# Mutating a minibinder against a bacterial mannosyltransferase

Our target is a mannosyltransferase from Pseudomonadota, possibly a single domain of it: MIPKTLHFIWVGDETKRPDNCIGTWRARNPDWEITVWGNESLQERGWINGRHMSEMSERELNGVADMMRWEIVYEHGGVVVDADSVCVRPLDDHLLDCEAFACWESEIARPGLIAAGYFGSVPRNPFVGQIIMDIFNEPTVVDRMAWETVGPQRLTDAYRKYQYHGLRIYPSHYFIPEHFTGVKYDGPDPVYADQLWGSTRHIYDHIHRHALGAAAGSDPLASAA

We start from this 63-residue minibinder: MTIKEAEKLYEKLRKGGYVSDDDKAFLRKYLKRLEELAEDLKLFSNRPDFDRLIAEFKSKLDK

Computed backbone of the complex, before any changes:
Amino acid sequence: MIPKTLHFIWVGDETKRPDNCIGTWRARNPDWEITVWGNESLQERGWINGRHMSEMSERELNGVADMMRWEIVYEHGGVVVDADSVCVRPLDDHLLDCEAFACWESEIARPGLIAAGYFGSVPRNPFVGQIIMDIFNEPTVVDRMAWETVGPQRLTDAYRKYQYHGLRIYPSHYFIPEHFTGVKYDGPDPVYADQLWGSTRHIYDHIHRHALGAAAGSDPLASAA
Amino acid sequence: MTIKEAEKLYEKLRKGGYVSDDDKAFLRKYLKRLEELAEDLKLFSNRPDFDRLIAEFKSKLDK
Repeated sequence: MIPKTLHFIWVGDETKRPDNCIGTWRARNPDWEITVWGNESLQERGWINGRHMSEMSERELNGVADMMRWEIVYEHGGVVVDADSVCVRPLDDHLLDCEAFACWESEIARPGLIAAGYFGSVPRNPFVGQIIMDIFNEPTVVDRMAWETVGPQRLTDAYRKYQYHGLRIYPSHYFIPEHFTGVKYDGPDPVYADQLWGSTRHIYDHIHRHALGAAAGSDPLASAA
Repeated sequence: MTIKEAEKLYEKLRKGGYVSDDDKAFLRKYLKRLEELAEDLKLFSNRPDFDRLIAEFKSKLDK
């Protein structure tokens, strides 16, 4: 069973950390242990992929956070959620009755891509350990975008490569009820999280040009870092 | 210690340079995490570069 521990990761400018968003998770999940990992943790822990984190820190702080996610969840187990998300429903216990879980990013807009922003696992899960090792073995992780080398695409590729049967993949709307492409969920099934997406178009535009190739506008994702 | 400083320290150790006792203590935390991951994954596939790095660090840190 996945431990009832929520992890939030925010590195870089801590004055921009969305404490109001983190507060919604604390308020709706009062029996969960909460940990916020920041710049002090990044500097003091001693990370397996610290060399890649160093190189990535000059490019995309969200990639630093993604690599921290894998190592935190591997050591402690529990659930990592995007720090800039809002909890709209208490996490149900049945979500934790698996070795690991994630959700799809969007079954319509990005079929087959597993989101990395909402990830749960038992501690010392060999699948997560293998992701850490695969990143460790790369000569560099900044030859492409962070979502490709250490984020959702890395998770998706590992899931397929190792045929990991222990990953339960929930519907995207559990944690991503509105995709930045405009796809929205309006059905009766549970939604646990929602994104505060603001006017920060630059992050989304960069991701969109790389992934979609279309000229469609989109609202930027709030900082993952 | 910043991530960049840690990277420089890591490379200094690999090249056989002098590393202070405080810096060795930091690197021992790093080595411990590598060893734990290696133990957990010992039945998985080919990792000779990873195991070589662990052995190299052990030798240089006088564990």

The site is mostly helical. One stretch of the target runs from L42 to E58, including a loop from R45 to I48. Another runs from R124 to N137, with Y74 nearby. The binder's first helix meets the first stretch, its third helix meets the other, and its second helix spans both.

All structures and binding effects here come from a computer model, not from measurement. At each step we mutate the best design so far, the parent, and compare the two.

## Step 1: F44L + F50N

We begin with two binder phenylalanines. F44 rests on the target's P126, and F50 on its M133 and F136.

The variant ranks lower, and the model cannot place it reliably. Losing aromatic surface against these nonpolar residues is a plausible cause, though we cannot say which mutation matters more. We keep the starting design.

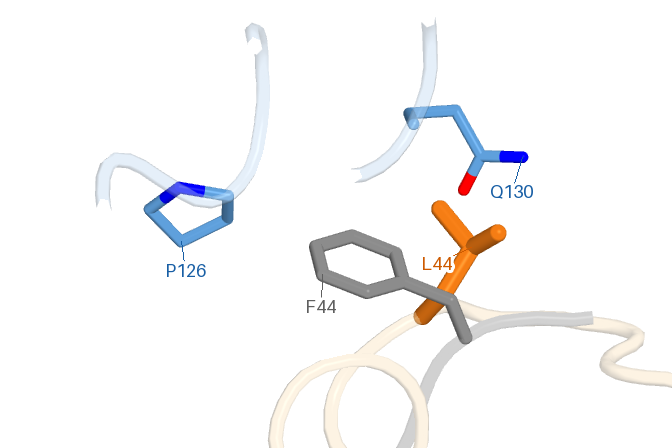
F44L laid onto the parent's pose, with the old side chain gray, the new one orange, and target P126 and Q130 blue. Each close-up shows one of several predicted models, with close polar atoms joined by dashes; the discussion ignores those that don't recur across predictions.

## Step 2: L41M + D49Q

In the second helix, L41 lies against the target's P126, G129, Q130 and M133. D49, in the third, has no steady partner.

Predicted affinity rises sharply, and this becomes the parent. M41 keeps the same neighbors, while Q49 reaches target N137 and hydrogen-bonds to its backbone. Some contacts disappear, including binder K4's salt bridge to target E58. The new hydrogen bond or methionine's flexible fit could explain the gain.

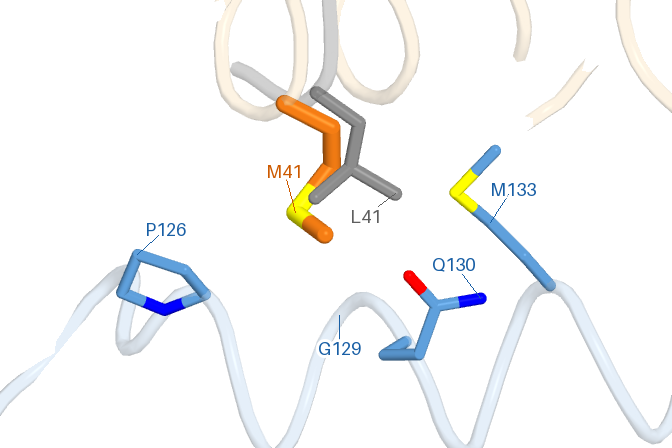
L41M among target P126, G129, Q130 and M133.

## Step 3: I3F + L37K

I3, in the first helix, nestles among the target's L42, G50, M53 and S54, with a backbone hydrogen bond to Q43. L37, in the second, touches the target's I48, Y74, G129, I132 and M133.

The pair is predicted to be very harmful, and no dependable pose emerges. The ring may crowd its site, and lysine brings a charge to a greasy patch. The parent stays.

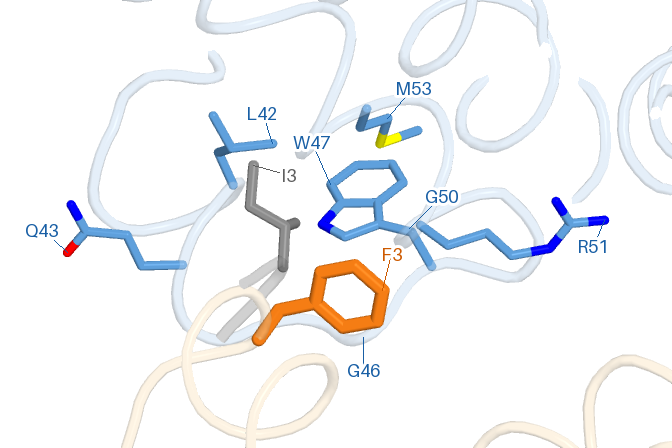
I3F near target L42, Q43, G50 and M53.

## Step 4: I3L

Now the same isoleucine, beside target L42 and M53, becomes its isomer leucine.

This design ranks far lower and is dropped. L3 touches the same residues, except that the backbone hydrogen bond to target Q43 is gone. With only one mutation in play, we can infer that side-chain shape matters here, beyond hydrophobicity.

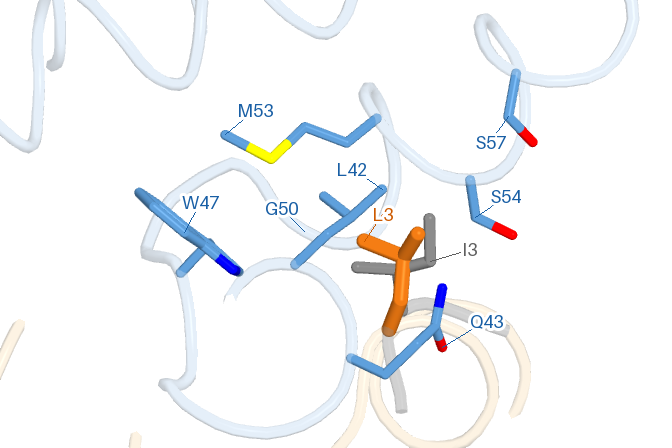
I3L beside target L42, Q43, M53 and S54.

## Step 5: I3M + L37Q

We again change I3, next to target M53, and L37, on the patch around target I48 and I132.

Predicted affinity falls steeply, so neither mutation is kept. The binder shifts: M3 now meets target G46, while Q37 hydrogen-bonds to that glycine's backbone and touches target I48. Binder E7 leaves target R51 and S54. The original pair probably helps hold the helices in register.

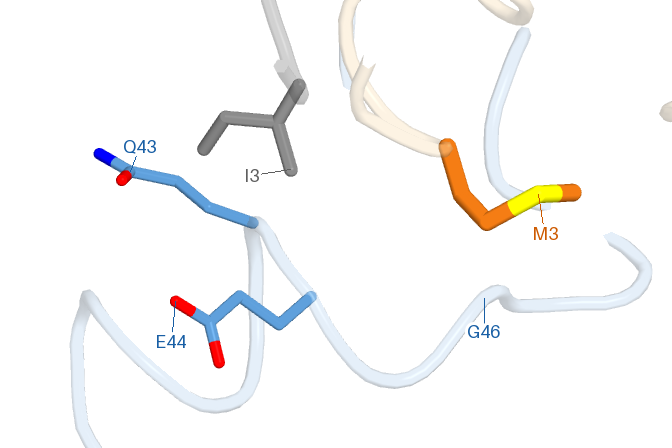
I3M with target Q43, E44 and G46, the parent laid onto the new pose.

## Step 6: I3L + M41L

Here leucine replaces both I3, by target L42, and M41, which spans target P126, G129, Q130 and M133.

The variant is predicted to bind more weakly, and we set it aside. L3 retains the parent's contacts this time, while L41 loses target Q130. The penalty is smaller than for I3L alone, perhaps because the bond to target Q43 survives.

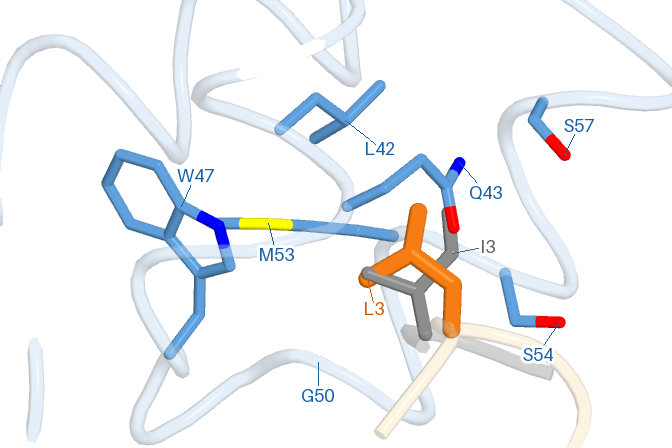
I3L with target L42, Q43, G50 and M53.

## Step 7: D40W + L53T

Binder D40 hydrogen-bonds to target Y74 and forms a salt bridge with target R124. L53, in the third helix, leans on target F136.

The result ranks far below the parent, which we retain. W40 rests against R124 but makes neither polar interaction, a likely cost. T53 still touches F136, although its smaller, more polar side chain may share the blame.

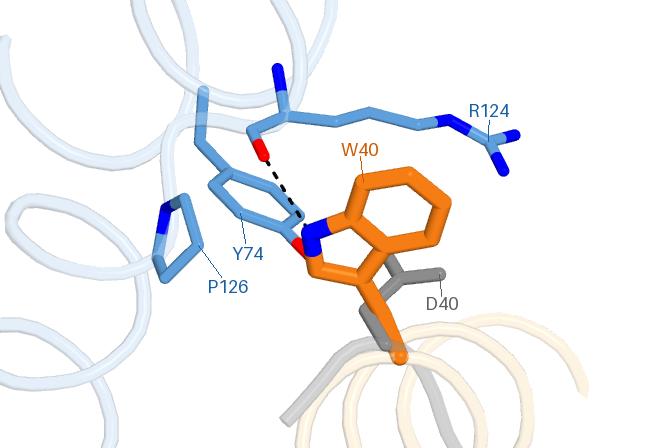
D40W facing target Y74, R124 and P126.

## Step 8: S45D

S45 sits in a binder loop and only grazes target Q130.

The mutation is predicted to be harmless, but brings no gain and is not carried forward. D45 just brushes target Q130 and Y162, so this position seems peripheral.

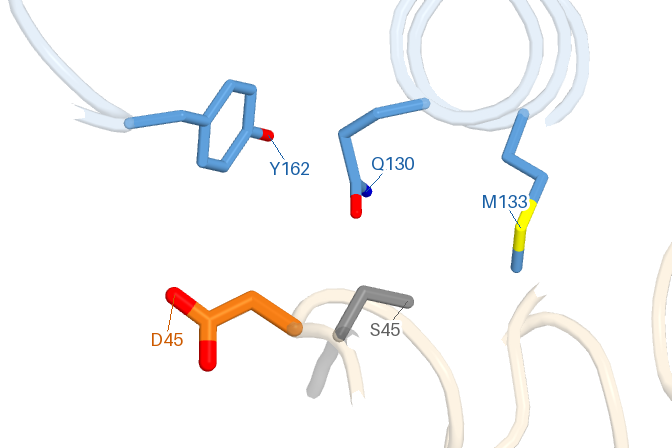
S45D near target Q130, M133 and Y162.

## Step 9: I3V + Y10S

Both positions are in the first helix. I3 sits against target L42 and M53, and Y10 lies along target R51 and hydrogen-bonds to it.

We see a large fall in predicted affinity and keep the parent. The model finds no trustworthy arrangement. Both side chains shrink, which may leave this helix with too little grip.

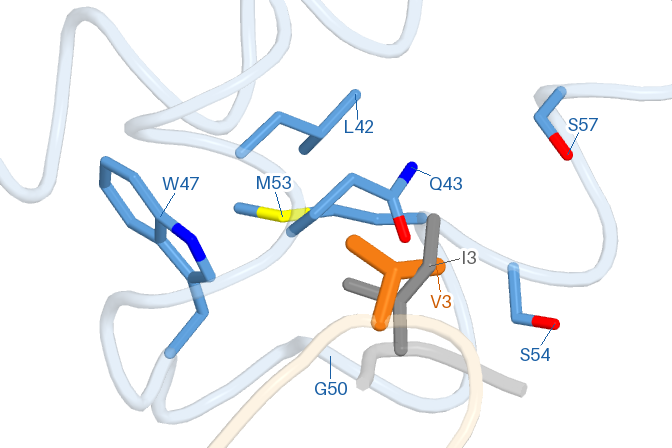
I3V among target L42, G50, M53 and S54.

## Step 10: F57L

F57, in the third helix, makes only glancing contact with target F136.

Leucine here is predicted to be very harmful and is discarded. The pose becomes uncertain, which so faint a contact does not explain. Perhaps the ring supports the binder's own fold.

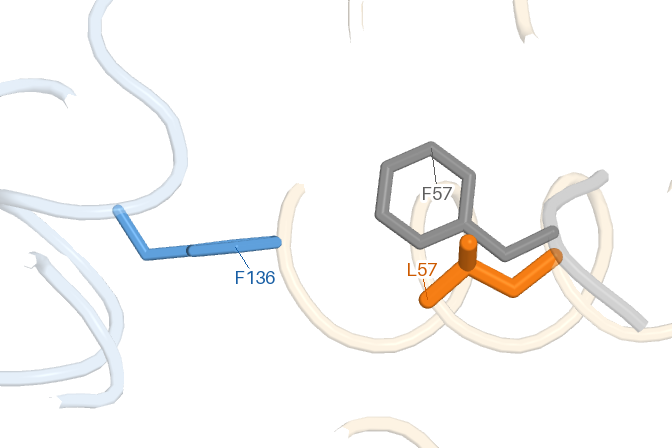
F57L laid onto the parent's pose beside target F136.

## Step 11: R33N + L53Y

Binder R33 hydrogen-bonds to the backbone of target R45 and G46, bringing its positive charge close to that of R45. Binder L53 touches target F136.

The pair is predicted to be helpful, giving us a new parent. N33 keeps the bond to G46, and Y53 stays on F136. Relief of charge repulsion and aromatic packing are both candidate reasons. Elsewhere, binder K4 regains target E58, while binder I3 and Y10 lose their hydrogen bonds.

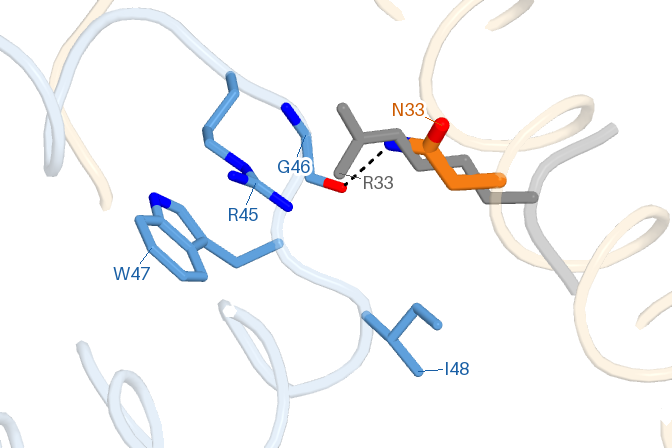
R33N along target R45, G46, W47 and I48.

## Step 12: I3L + M41L

This pair returns on the new parent, where I3 touches target L42, M53 and S54, and M41 still reaches target Q130.

Again it ranks lower and is left behind. L3 adds target G50, and L41 again loses Q130. Leucine's shape may fit less well at either site.

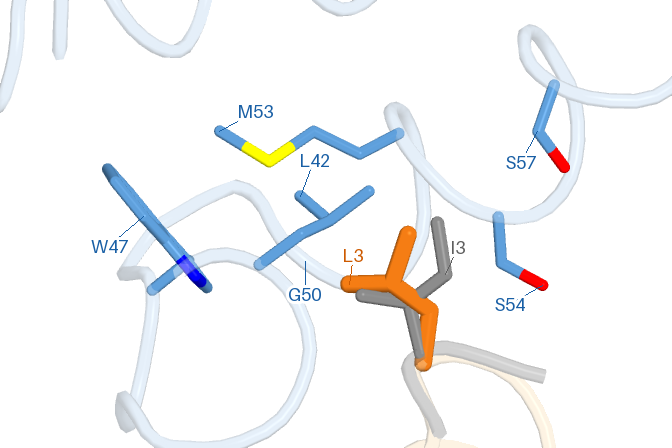
I3L next to target L42, G50, M53 and S54.

## Step 13: N33Y + M41L

In the second helix, N33 holds the backbone of target G46, and M41 covers the patch around target P126 and M133.

The model predicts much weaker binding and settles on no clear pose. Tyrosine may be too bulky beside the target's loop, but we cannot separate its effect from that of M41L. The parent stands.

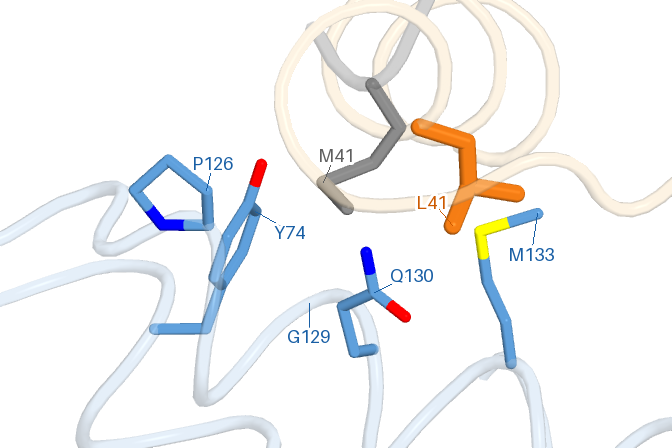
M41L laid onto the parent's pose, with target P126, G129, Q130 and M133.

## Step 14: E7D + Q49H

Binder E7 touches target R51 and S54, hydrogen-bonding to the serine. Binder Q49 rests on target N137.

Predicted affinity is about unchanged, and so we stay with the parent. D7 keeps both neighbors without the hydrogen bond, and H49 still meets N137. That bond may be worth little, unless the mutations offset each other.

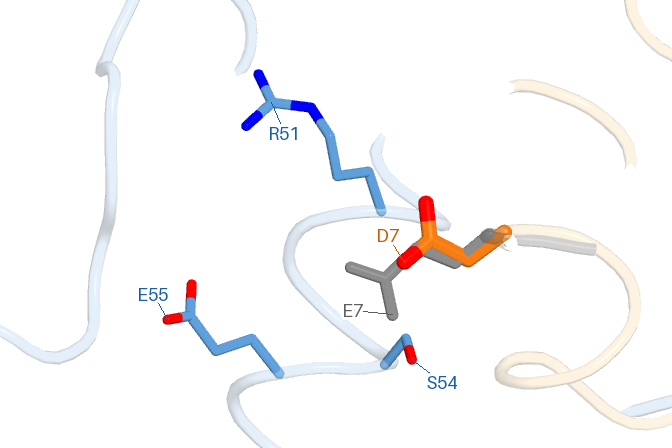
E7D opposite target R51, S54 and E55.

## Step 15: E7A

Next, alanine replaces that same glutamate, which faces target R51 and S54.

This design is predicted to bind more tightly and becomes the parent. A7 touches only R51, while binder I3 recovers its backbone hydrogen bond to target Q43. A small, helix-favoring residue may let the first helix settle more comfortably.

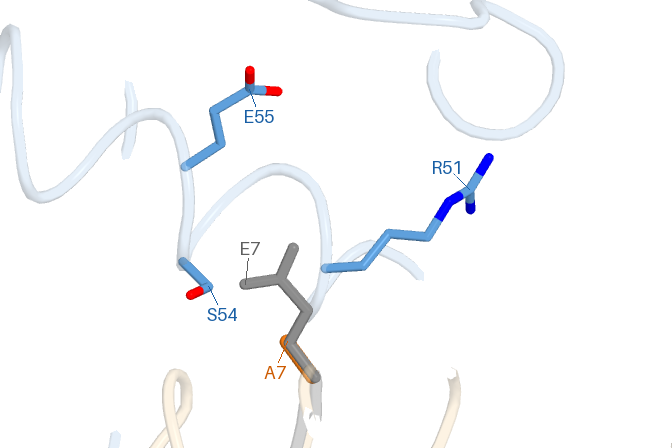
E7A opposite target R51, S54 and E55.

## Step 16: L34M

L34, in the second helix, bridges the target's I48 and F136.

The variant ranks lower and is not kept. M34 holds I48 but loses F136, and binder I3's bond to target Q43 disappears. Branched leucine apparently spans this gap better.

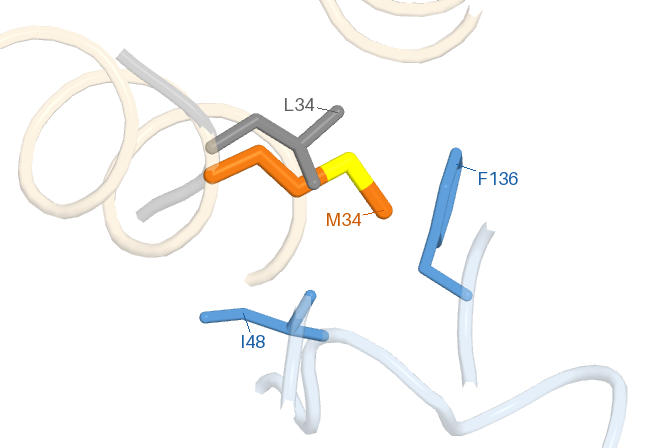
L34M with target I48 and F136.

## The design with E7A + R33N + L41M + D49Q + L53Y

Our best design comes from step 15. It ranks far above the start, and its predicted interface is confident.

Here is its sequence: MTIKEAAKLYEKLRKGGYVSDDDKAFLRKYLKNLEELAEDMKLFSNRPQFDRYIAEFKSKLDK

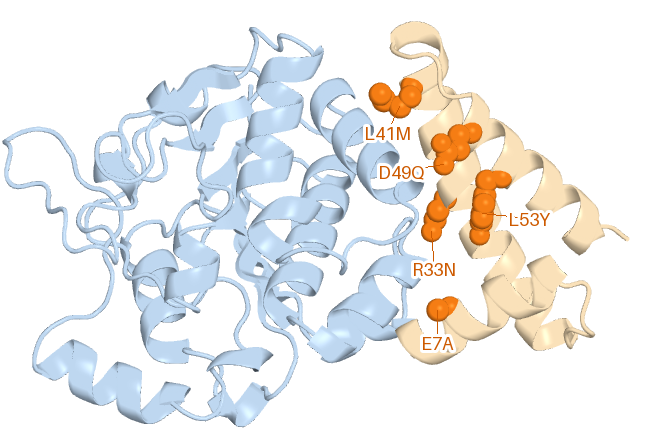
The whole final complex, with the target pale blue, the binder pale orange, and side chains that differ from the start as orange spheres.

## What this target wants from a binder

The predictions favor a nonpolar center: binder L34, L37, M41, F44, F50 and Y53 against the target's I48, P126, I132, M133 and F136. At position 3, they favor isoleucine over every replacement tried, though only leucine is tested alone. They also favor phenylalanine at 57, despite its faint contact, and a small alanine at 7.

Around that center, the favored design has aspartate at 40 for target Y74 and R124, and neutral amides at 33 and 49 for the backbone of target G46 and N137. Much of this evidence comes from paired mutations, so individual roles remain inferences.

The predictions argue against charged or polar replacements in the nonpolar center, methionine at 34, and bulky rings where positions 33 and 40 make their hydrogen bonds.